# Shaping a minibinder against a putative bacterial N-acetyltransferase

The surface our binder covers is a stretch of helices and loops, with a little strand at its edge, on a putative bacterial N-acetyltransferase. It mixes aromatic and other nonpolar side chains with charges of both signs. Every structure here is a prediction, and every effect on binding is computed from those structures rather than measured.

Here is the target: MLIETPNLKIRPFQAEDLEAVYKYMSDTQVTYYLPEGTMTKSDVASFIADNQKAFAICNKNNGKLMGHIEFYAWFGDHTYEIGWAINPEFHRCGVAYEAAFAALKYGFQQLGIHRVIATAQPENKASYRLMEKLGMVREGHFRQCIPKGNGVWWDEYFYSMLAEDFKRPLVQER

And here is the starting binder, 66 residues long: RREELAELRDSFYDEYVQAKFNLYLAIQEAKEAGDDERRARLEAEADALYDRGDADFDRKYQAIRQ

A model of the two together, with the target as the first chain:
Amino acid sequence: MLIETPNLKIRPFQAEDLEAVYKYMSDTQVTYYLPEGTMTKSDVASFIADNQKAFAICNKNNGKLMGHIEFYAWFGDHTYEIGWAINPEFHRCGVAYEAAFAALKYGFQQLGIHRVIATAQPENKASYRLMEKLGMVREGHFRQCIPKGNGVWWDEYFYSMLAEDFKRPLVQER
Amino acid sequence: RREELAELRDSFYDEYVQAKFNLYLAIQEAKEAGDDERRARLEAEADALYDRGDADFDRKYQAIRQ
Repeated sequence: MLIETPNLKIRPFQAEDLEAVYKYMSDTQVTYYLPEGTMTKSDVASFIADNQKAFAICNKNNGKLMGHIEFYAWFGDHTYEIGWAINPEFHRCGVAYEAAFAALKYGFQQLGIHRVIATAQPENKASYRLMEKLGMVREGHFRQCIPKGNGVWWDEYFYSMLAEDFKRPLVQER
Repeated sequence: RREELAELRDSFYDEYVQAKFNLYLAIQEAKEAGDDERRARLEAEADALYDRGDADFDRKYQAIRQ
């Protein structure tokens, strides 16, 4: 996946991305809601070597890696999952929104997919509100589906968007 | 309801997302120049824009859901 937006370039990872990705994926606050937790440098090396699911989000003007987007076939070829992680240095400047919108556009318009899903824990308000800002709809609340260890289980909100939702829906939808 | 959400999505993008990124770029320029007063002012503007955008979205989104 290689996408340019007004401000961003979304590209496959490169081996040179290791340190930039490690900086935020080793941060306990960034990874707090990730079941796997923080990444070691070895984890990051493996993660960026697997270019099938996650892609670098770079500042188009200077090439600086700002985070990554995950976008991959979740069920069959027709339904993809989307996710993101942004280096805290670049939070609140619209990066996640712009990157996620571009991935949705690519999926619906270039790949011709039918549906995109995303998940977030109820406590991760910033994440699921971004899904809502992108026009995704909450379809479910999954009870105790994420094991956090020591008998602790977290819930998960389930969001989706259909191709027709991405193309401004007609009034007859009702 | 679905068309209202799509319209809200599009207006949020048009009104706030590019402006937030422009402020980020200006903040980086002020940092590189060592201009601490300009940097602080721009950071305050960015926080205000983020908060205003978030509040505007919340208000419109809750109205659609009700």

The binder meets the target with two helices. Each step mutates the current lead, our best design so far, and is compared with it.

## Phe57Met + Tyr61Trp

Phe57Met + Tyr61Trp, in the binder's second helix, is predicted to disfavor binding. Originally, Phe57 rests against target Glu132 and Lys133, and Tyr61 against Glu132. The mutant cannot be placed reliably, so we have no new contacts to read and cannot tell which mutation matters. The starting design remains the current lead.

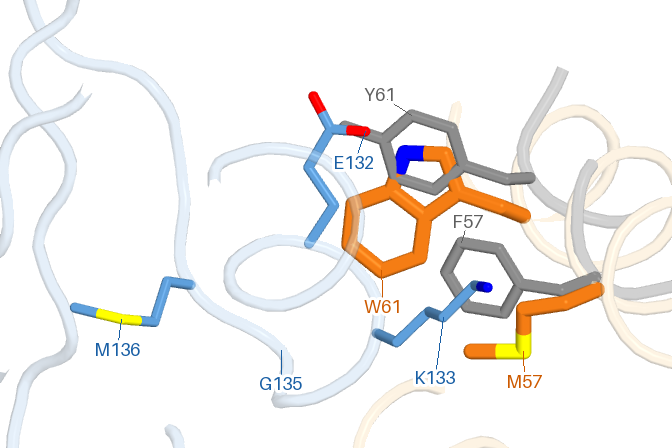
Phe57Met + Tyr61Trp near target Glu132 and Lys133, with old side chains gray, new ones orange and target residues blue. The close-ups each come from a single predicted structure, whose polar contacts are dashed; the discussion ignores those that don't recur across predictions.

## Phe12Val + Lys20Arg

With Phe12Val + Lys20Arg, in the first helix, predicted affinity is essentially unaltered. Valine keeps the phenylalanine's contact with target Tyr97 but no longer reaches Lys133. Arginine, another long cation, lies against target Cys93 as lysine does. We keep neither.

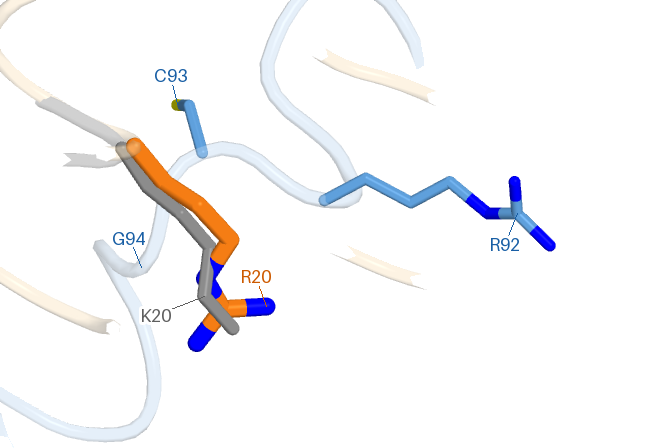
Lys20Arg beside target Arg92, Cys93 and Gly94.

## Asp54Gly

Asp54Gly comes out as affinity-reducing in the model. The aspartate, in the second helix, forms a salt bridge with target Lys133, and the mutant has no dependable binding geometry. Glycine removes the charge and tends to loosen a helix, and either could be responsible. Asp54 stays.

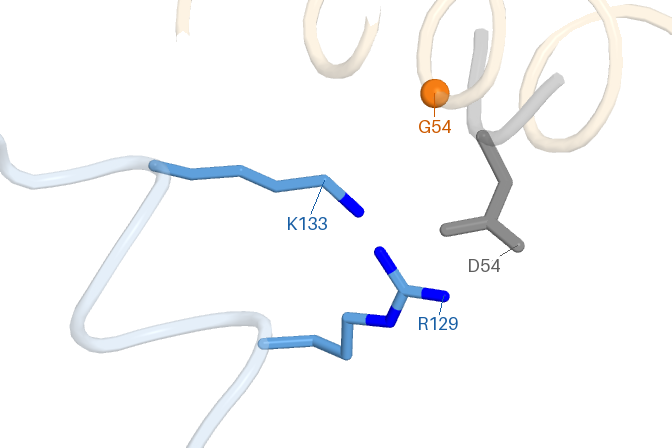
Asp54Gly near target Arg129 and Lys133.

## Arg9Met

Arg9Met, in the first helix, is predicted to weaken binding. The arginine lies against target Phe101, Leu134 and Phe166, with hydrogen bonds involving Tyr97 and the backbone of Phe166. With methionine, the binder's placement becomes uncertain. A nonpolar chain can mimic arginine's stalk but not its polar tip, which may be the problem. Arg9 stays.

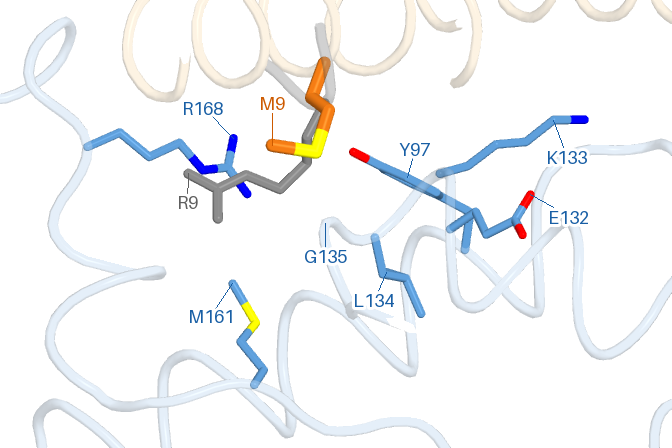
Arg9Met among target Tyr97, Leu134 and Arg168.

## Glu4Arg

For Glu4Arg, computed affinity is about the same. Neither side chain, near the start of the first helix, makes a lasting contact with the target, which probably explains why reversing the charge matters so little. The current lead stands.

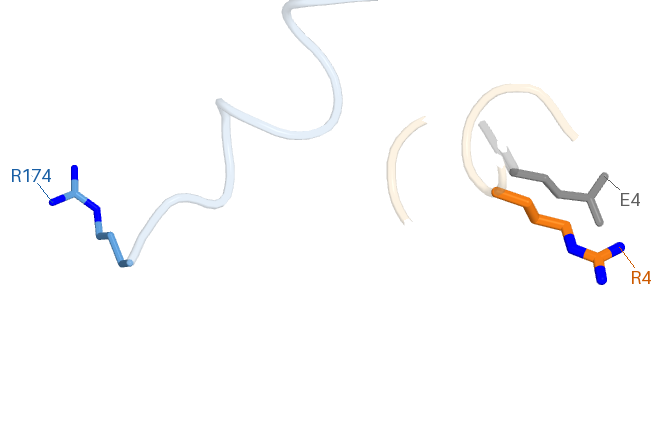
Glu4Arg shown with target Arg174.

## Lys20Leu

Lys20Leu is predicted to be strongly affinity-enhancing. Both side chains touch target Cys93, but leucine offers a compact nonpolar surface and brings no positive charge near target Arg92, plausibly a better match. On the other helix, binder Asp54 and Asp58 gain contacts with target Arg129. This becomes the current lead.

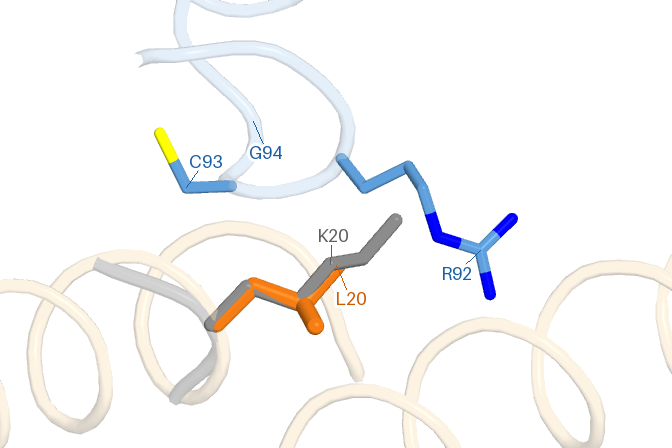
Lys20Leu beside target Arg92, Cys93 and Gly94.

## Arg2Tyr + Arg9Trp + Tyr24Leu

Arg2Tyr + Arg9Trp + Tyr24Leu, all in the first helix, strongly disfavors binding in the prediction. Position 2 trades salt bridges with target Glu164 and Asp165 for contact with Arg168. Trp9 abandons the arginine's network and meets target Gly135, while Leu24 keeps target Phe90 and Cys93 but loses Met66. The lost polar contacts are suspects, though we cannot separate the mutations. All are dropped.

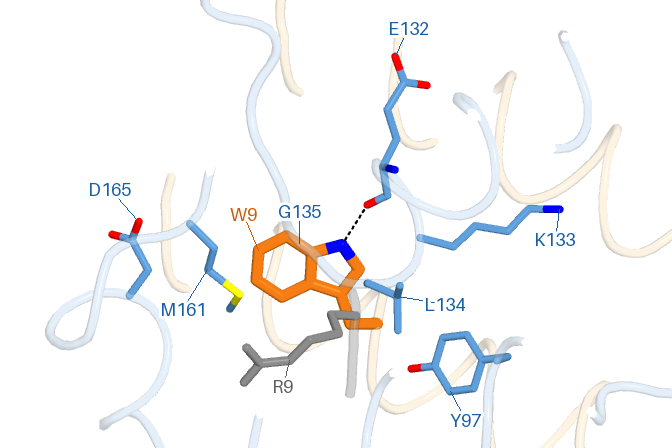
Arg9Trp near target Tyr97, Leu134 and Gly135.

## Asp54Ser

With Asp54Ser, expected affinity is compromised. In the current lead, the aspartate forms salt bridges with target Arg129 and Lys133. Serine manages only a hydrogen bond to Lys133, and binder Asp58 slips off Arg129. Together with the glycine result, this suggests that the negative charge matters, and we retain it.

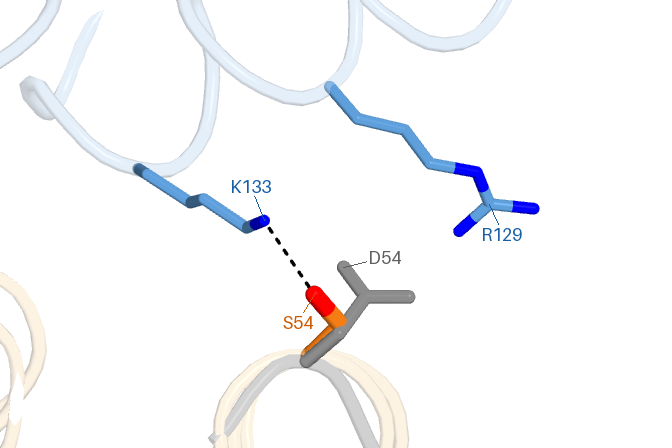
Asp54Ser facing target Arg129 and Lys133.

## Arg2Tyr + Asp10Glu + Leu25Phe

The model marks Arg2Tyr + Asp10Glu + Leu25Phe as sharply affinity-reducing. Tyr2 touches target Val137 and Asp165 but cannot replace the arginine's salt bridges. Glu10 keeps its charge yet loses the bridge to target Arg168, only grazing Leu170. Phe25 reaches target Asn7, where leucine skims Asn59 and Asn61. The new packing apparently fails to repay the lost ion pairs, and we keep none of it.

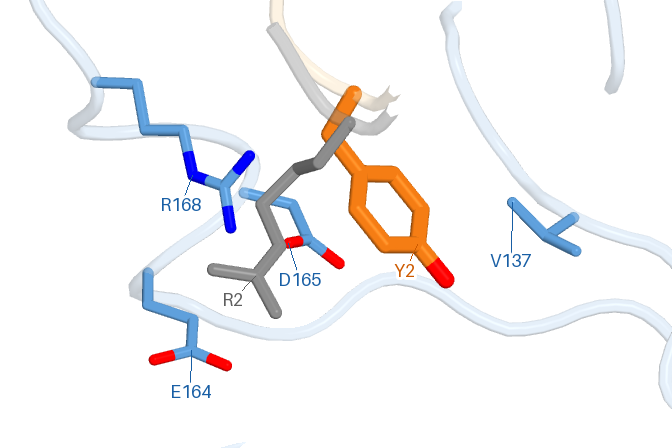
Arg2Tyr near target Val137, Glu164 and Asp165.

## Phe12Tyr

Phe12Tyr is predicted to favor binding. The ring still sits against target Tyr97 and Lys133. A hydroxyl may suit this partly polar spot, but no new hydrogen bond appears, and binder Asp58 even approaches the like-charged target Glu132. The contacts leave the gain unexplained. Tyr12 joins the current lead.

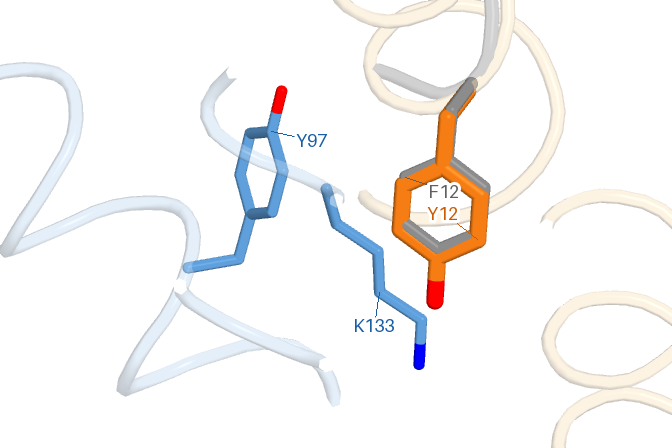
Phe12Tyr beside target Tyr97 and Lys133.

## Leu20Phe + Tyr24Val + Tyr61Lys

For Leu20Phe + Tyr24Val + Tyr61Lys, predicted affinity falls. Phe20 spreads from target Cys93 onto Gly94, Val24 loses target Met66 and Cys93 while keeping Phe90, and Lys61 leaves target Glu132. Binder Phe21 also loses its backbone hydrogen bond with Cys93, and binder Asp51 its salt bridge with Arg92. The larger ring may disturb the seating on this loop, but it isn't tested alone. We set these aside.

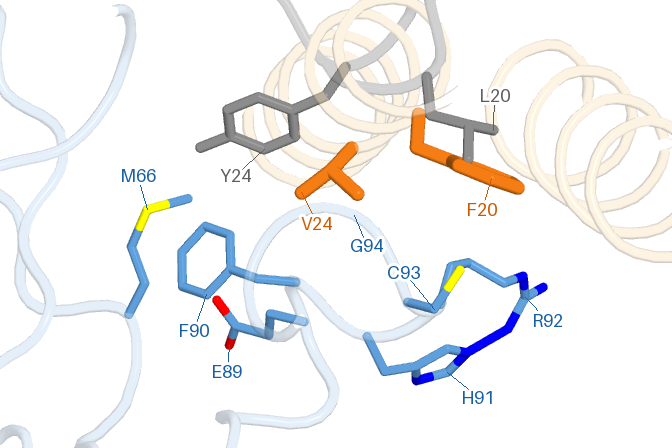
Leu20Phe and Tyr24Val near target Met66, Phe90, Cys93 and Gly94.

## Tyr24Gly + Ala46Leu + Arg65Met

Tyr24Gly + Ala46Leu + Arg65Met registers as affinity-enhancing in the model. Glycine gives up the tyrosine's contacts with target Met66 and Phe90 and only brushes Cys93. From the second helix, Leu46 reaches target Arg92 and Cys93, which alanine does not, while Met65 loses a faint touch on Glu132. Binder Gln28 now meets target Phe90, and binder Phe21 meets target Leu8. Perhaps removing bulk on one helix and adding it on the other seats the loop better. The credit belongs to the set, which becomes the current lead.

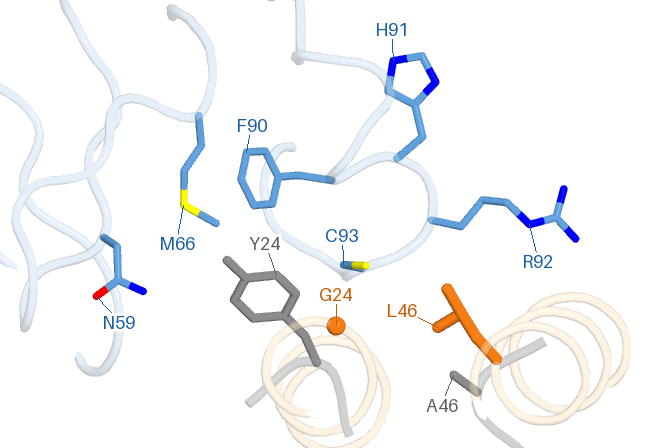
Tyr24Gly and Ala46Leu around target Phe90, Arg92 and Cys93.

## Ala6Lys + Tyr13Met

Ala6Lys + Tyr13Met has a roughly neutral influence on predicted binding. Position 6 stays peripheral, grazing target Phe166 and Lys167 instead of Asp165 and Arg168. Methionine keeps the tyrosine's contact with target Tyr97 and exchanges Arg174 for Phe101, so a long, flexible side chain seems a workable substitute here. The current lead is unchanged.

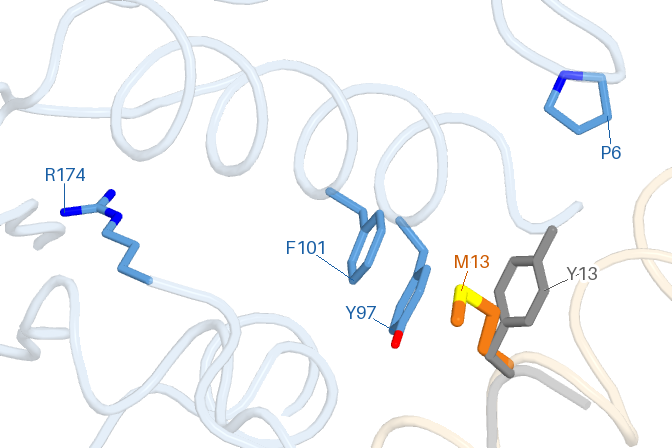
Tyr13Met near target Tyr97, Phe101 and Arg174.

## Leu20Ile

With Leu20Ile, computed affinity is severely compromised. Isoleucine still touches target Cys93, but binder Phe21 loses target Leu8 and its backbone hydrogen bond with Cys93, and binder Gln28 loses Phe90. New contacts earlier in the helix do not compensate. These residues are isomers, so shape is the likely cause: isoleucine branches closer to the backbone. Leu20 stays.

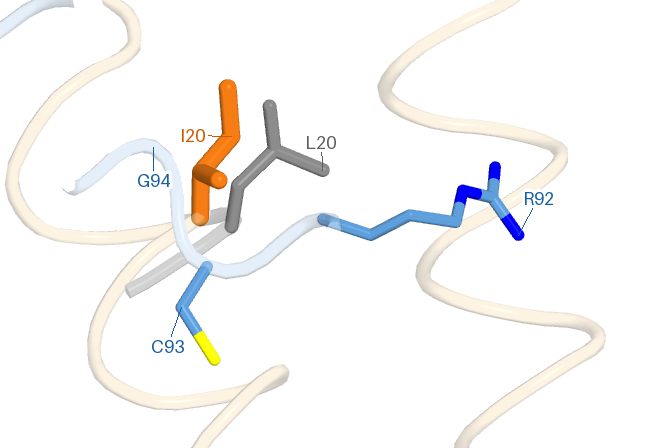
Leu20Ile beside target Arg92, Cys93 and Gly94.

## Tyr13Phe + Leu20Arg

Tyr13Phe + Leu20Arg is predicted to be strongly affinity-reducing. Phe13 keeps target Tyr97 but loses Arg174. Arg20 leaves target Cys93 and ends up near the like-charged Lys133, while binder Leu46 loses Cys93 and binder Asp51 its bridge to Arg92. Repulsion would fit leucine's earlier advantage over lysine, though Phe13 may contribute. Both are discarded.

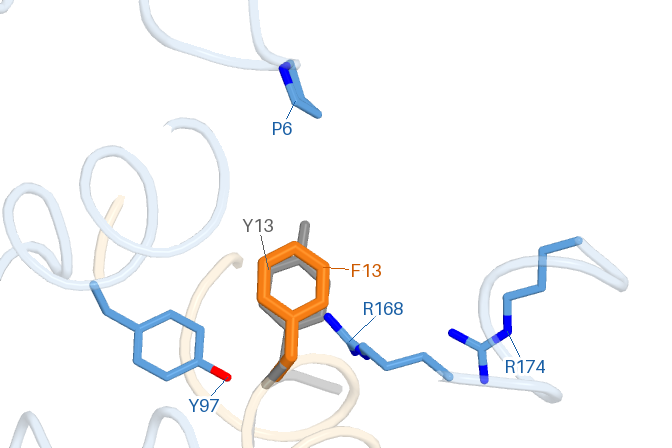
Tyr13Phe near target Tyr97 and Arg174.

## Gly53Ala + Tyr61Lys

Gly53Ala + Tyr61Lys, in the second helix, favors binding in the prediction. Neither new residue holds a steady contact, and the tyrosine's contact with target Glu132 disappears. Elsewhere, binder Arg9 gains target Phe166 and binder Tyr13 gains Phe101. Alanine may stiffen the helix, and lysine may suit the acidic neighborhood, but the contacts establish neither idea. The pair enters the current lead.

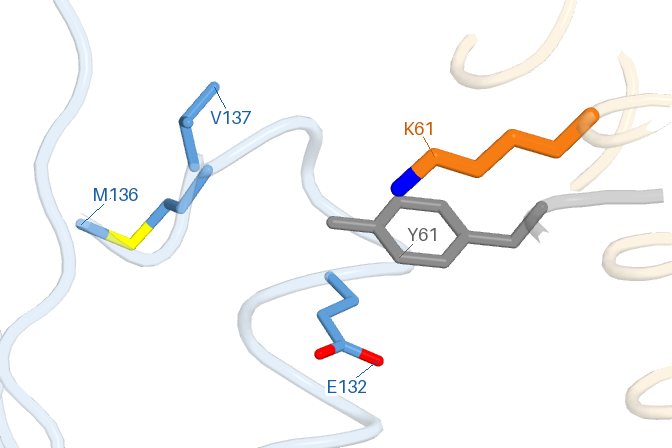
Tyr61Lys near target Glu132, Met136 and Val137.

## Phe57Thr

Predicted affinity drops steeply with Phe57Thr. The ring covers target Glu132 and Lys133, whereas threonine hardly reaches Lys133. A new salt bridge from binder Lys61 to Glu132 doesn't rescue it. A broad ring against the stalks of these charged residues seems important, consistent with the earlier pair containing methionine here. Phe57 stays.

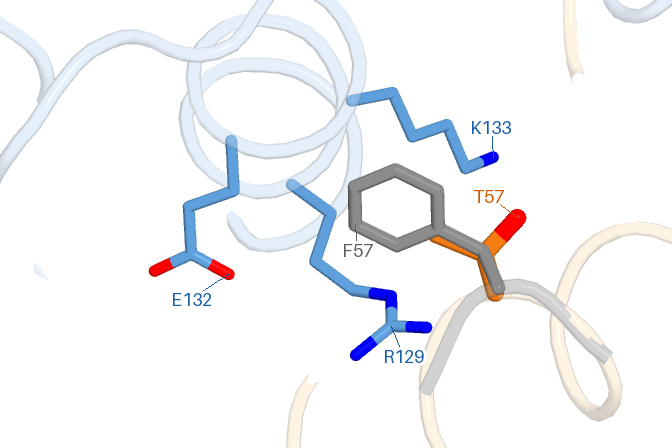
Phe57Thr facing target Arg129, Glu132 and Lys133.

## Tyr13Phe

Tyr13Phe on its own is affinity-reducing in the model. Phenylalanine keeps the tyrosine's contacts with target Tyr97 and Phe101, and adds Glu98. The contacts don't explain the loss, and since methionine was tolerated alongside Ala6Lys, we cannot call the hydroxyl essential. We keep Tyr13.

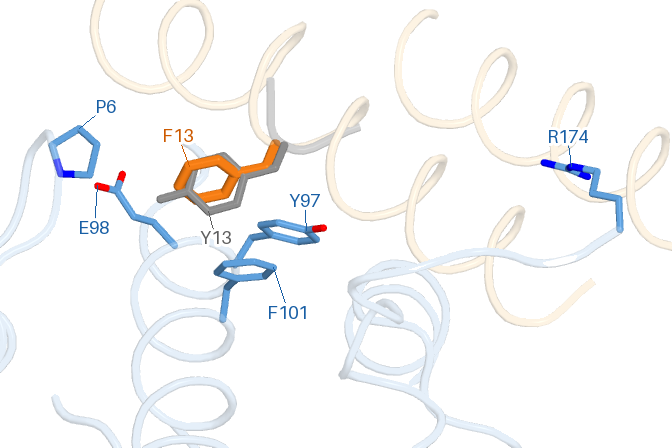
Tyr13Phe near target Tyr97, Glu98 and Phe101.

## Tyr13Val + Asp14Tyr

Tyr13Val + Asp14Tyr is expected to disfavor binding strongly. Valine touches target Tyr97 but loses Phe101, and position 14 has no stable contact before or after. Valine's short reach and lower helix propensity may hurt, although Tyr14 could share the blame. Neither is carried forward.

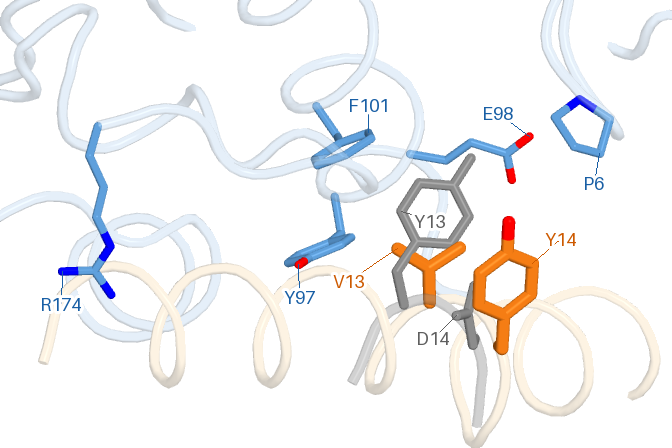
Tyr13Val + Asp14Tyr near target Tyr97, Glu98 and Phe101.

## What this target wants

The best design carries Phe12Tyr + Lys20Leu + Tyr24Gly + Ala46Leu + Gly53Ala + Tyr61Lys + Arg65Met. Its interface is modelled with confidence, and it is predicted to bind far better than the start.

Here is its sequence: RREELAELRDSYYDEYVQALFNLGLAIQEAKEAGDDERRARLEAELDALYDRADADFDRKKQAIMQ

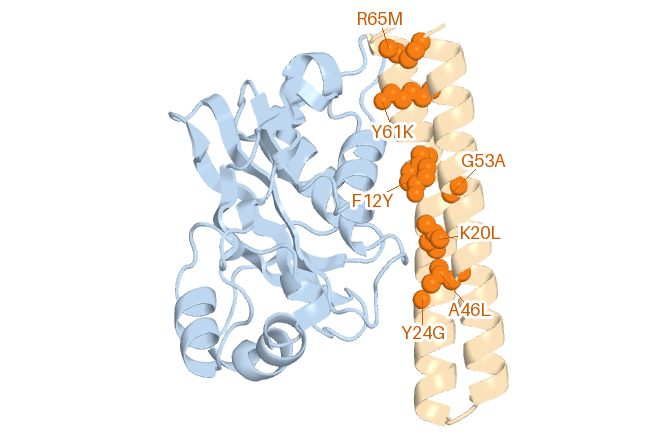
The whole final complex, with the target pale blue, the binder pale orange and side chains that differ from the start as orange spheres.

The predictions favor a close nonpolar fit around the target's Cys93 loop. Binder Leu20 is the clearest single gain, with Phe21 beside it and Leu46 opposite, the latter introduced together with a glycine at 24. Against target Tyr97, they favor tyrosines at binder positions 12 and 13, and over target Glu132 and Lys133, the ring of binder Phe57.

Around that packing, the favored design matches charges and hydrogen bonds. Binder Arg9 reaches the backbone of target Phe166, and binder Arg2 pairs with Asp165. The binder's aspartates meet the target's cations: Asp10 with Arg168, Asp47 and Asp51 with Arg92, Asp54 with Arg129 and Lys133, and Asp58 with Arg129. Of these aspartates, only Asp54 is tested alone.

Finally, the predictions argue against a positive charge or isoleucine at binder position 20, against shrinking positions 54 or 57, and against replacing Arg9 with a nonpolar residue. Combinations that break the salt bridges of binder Arg2 and Asp10 also fare poorly. On this surface, the models favor the particular shape and charge that fit each spot over simply adding contacts.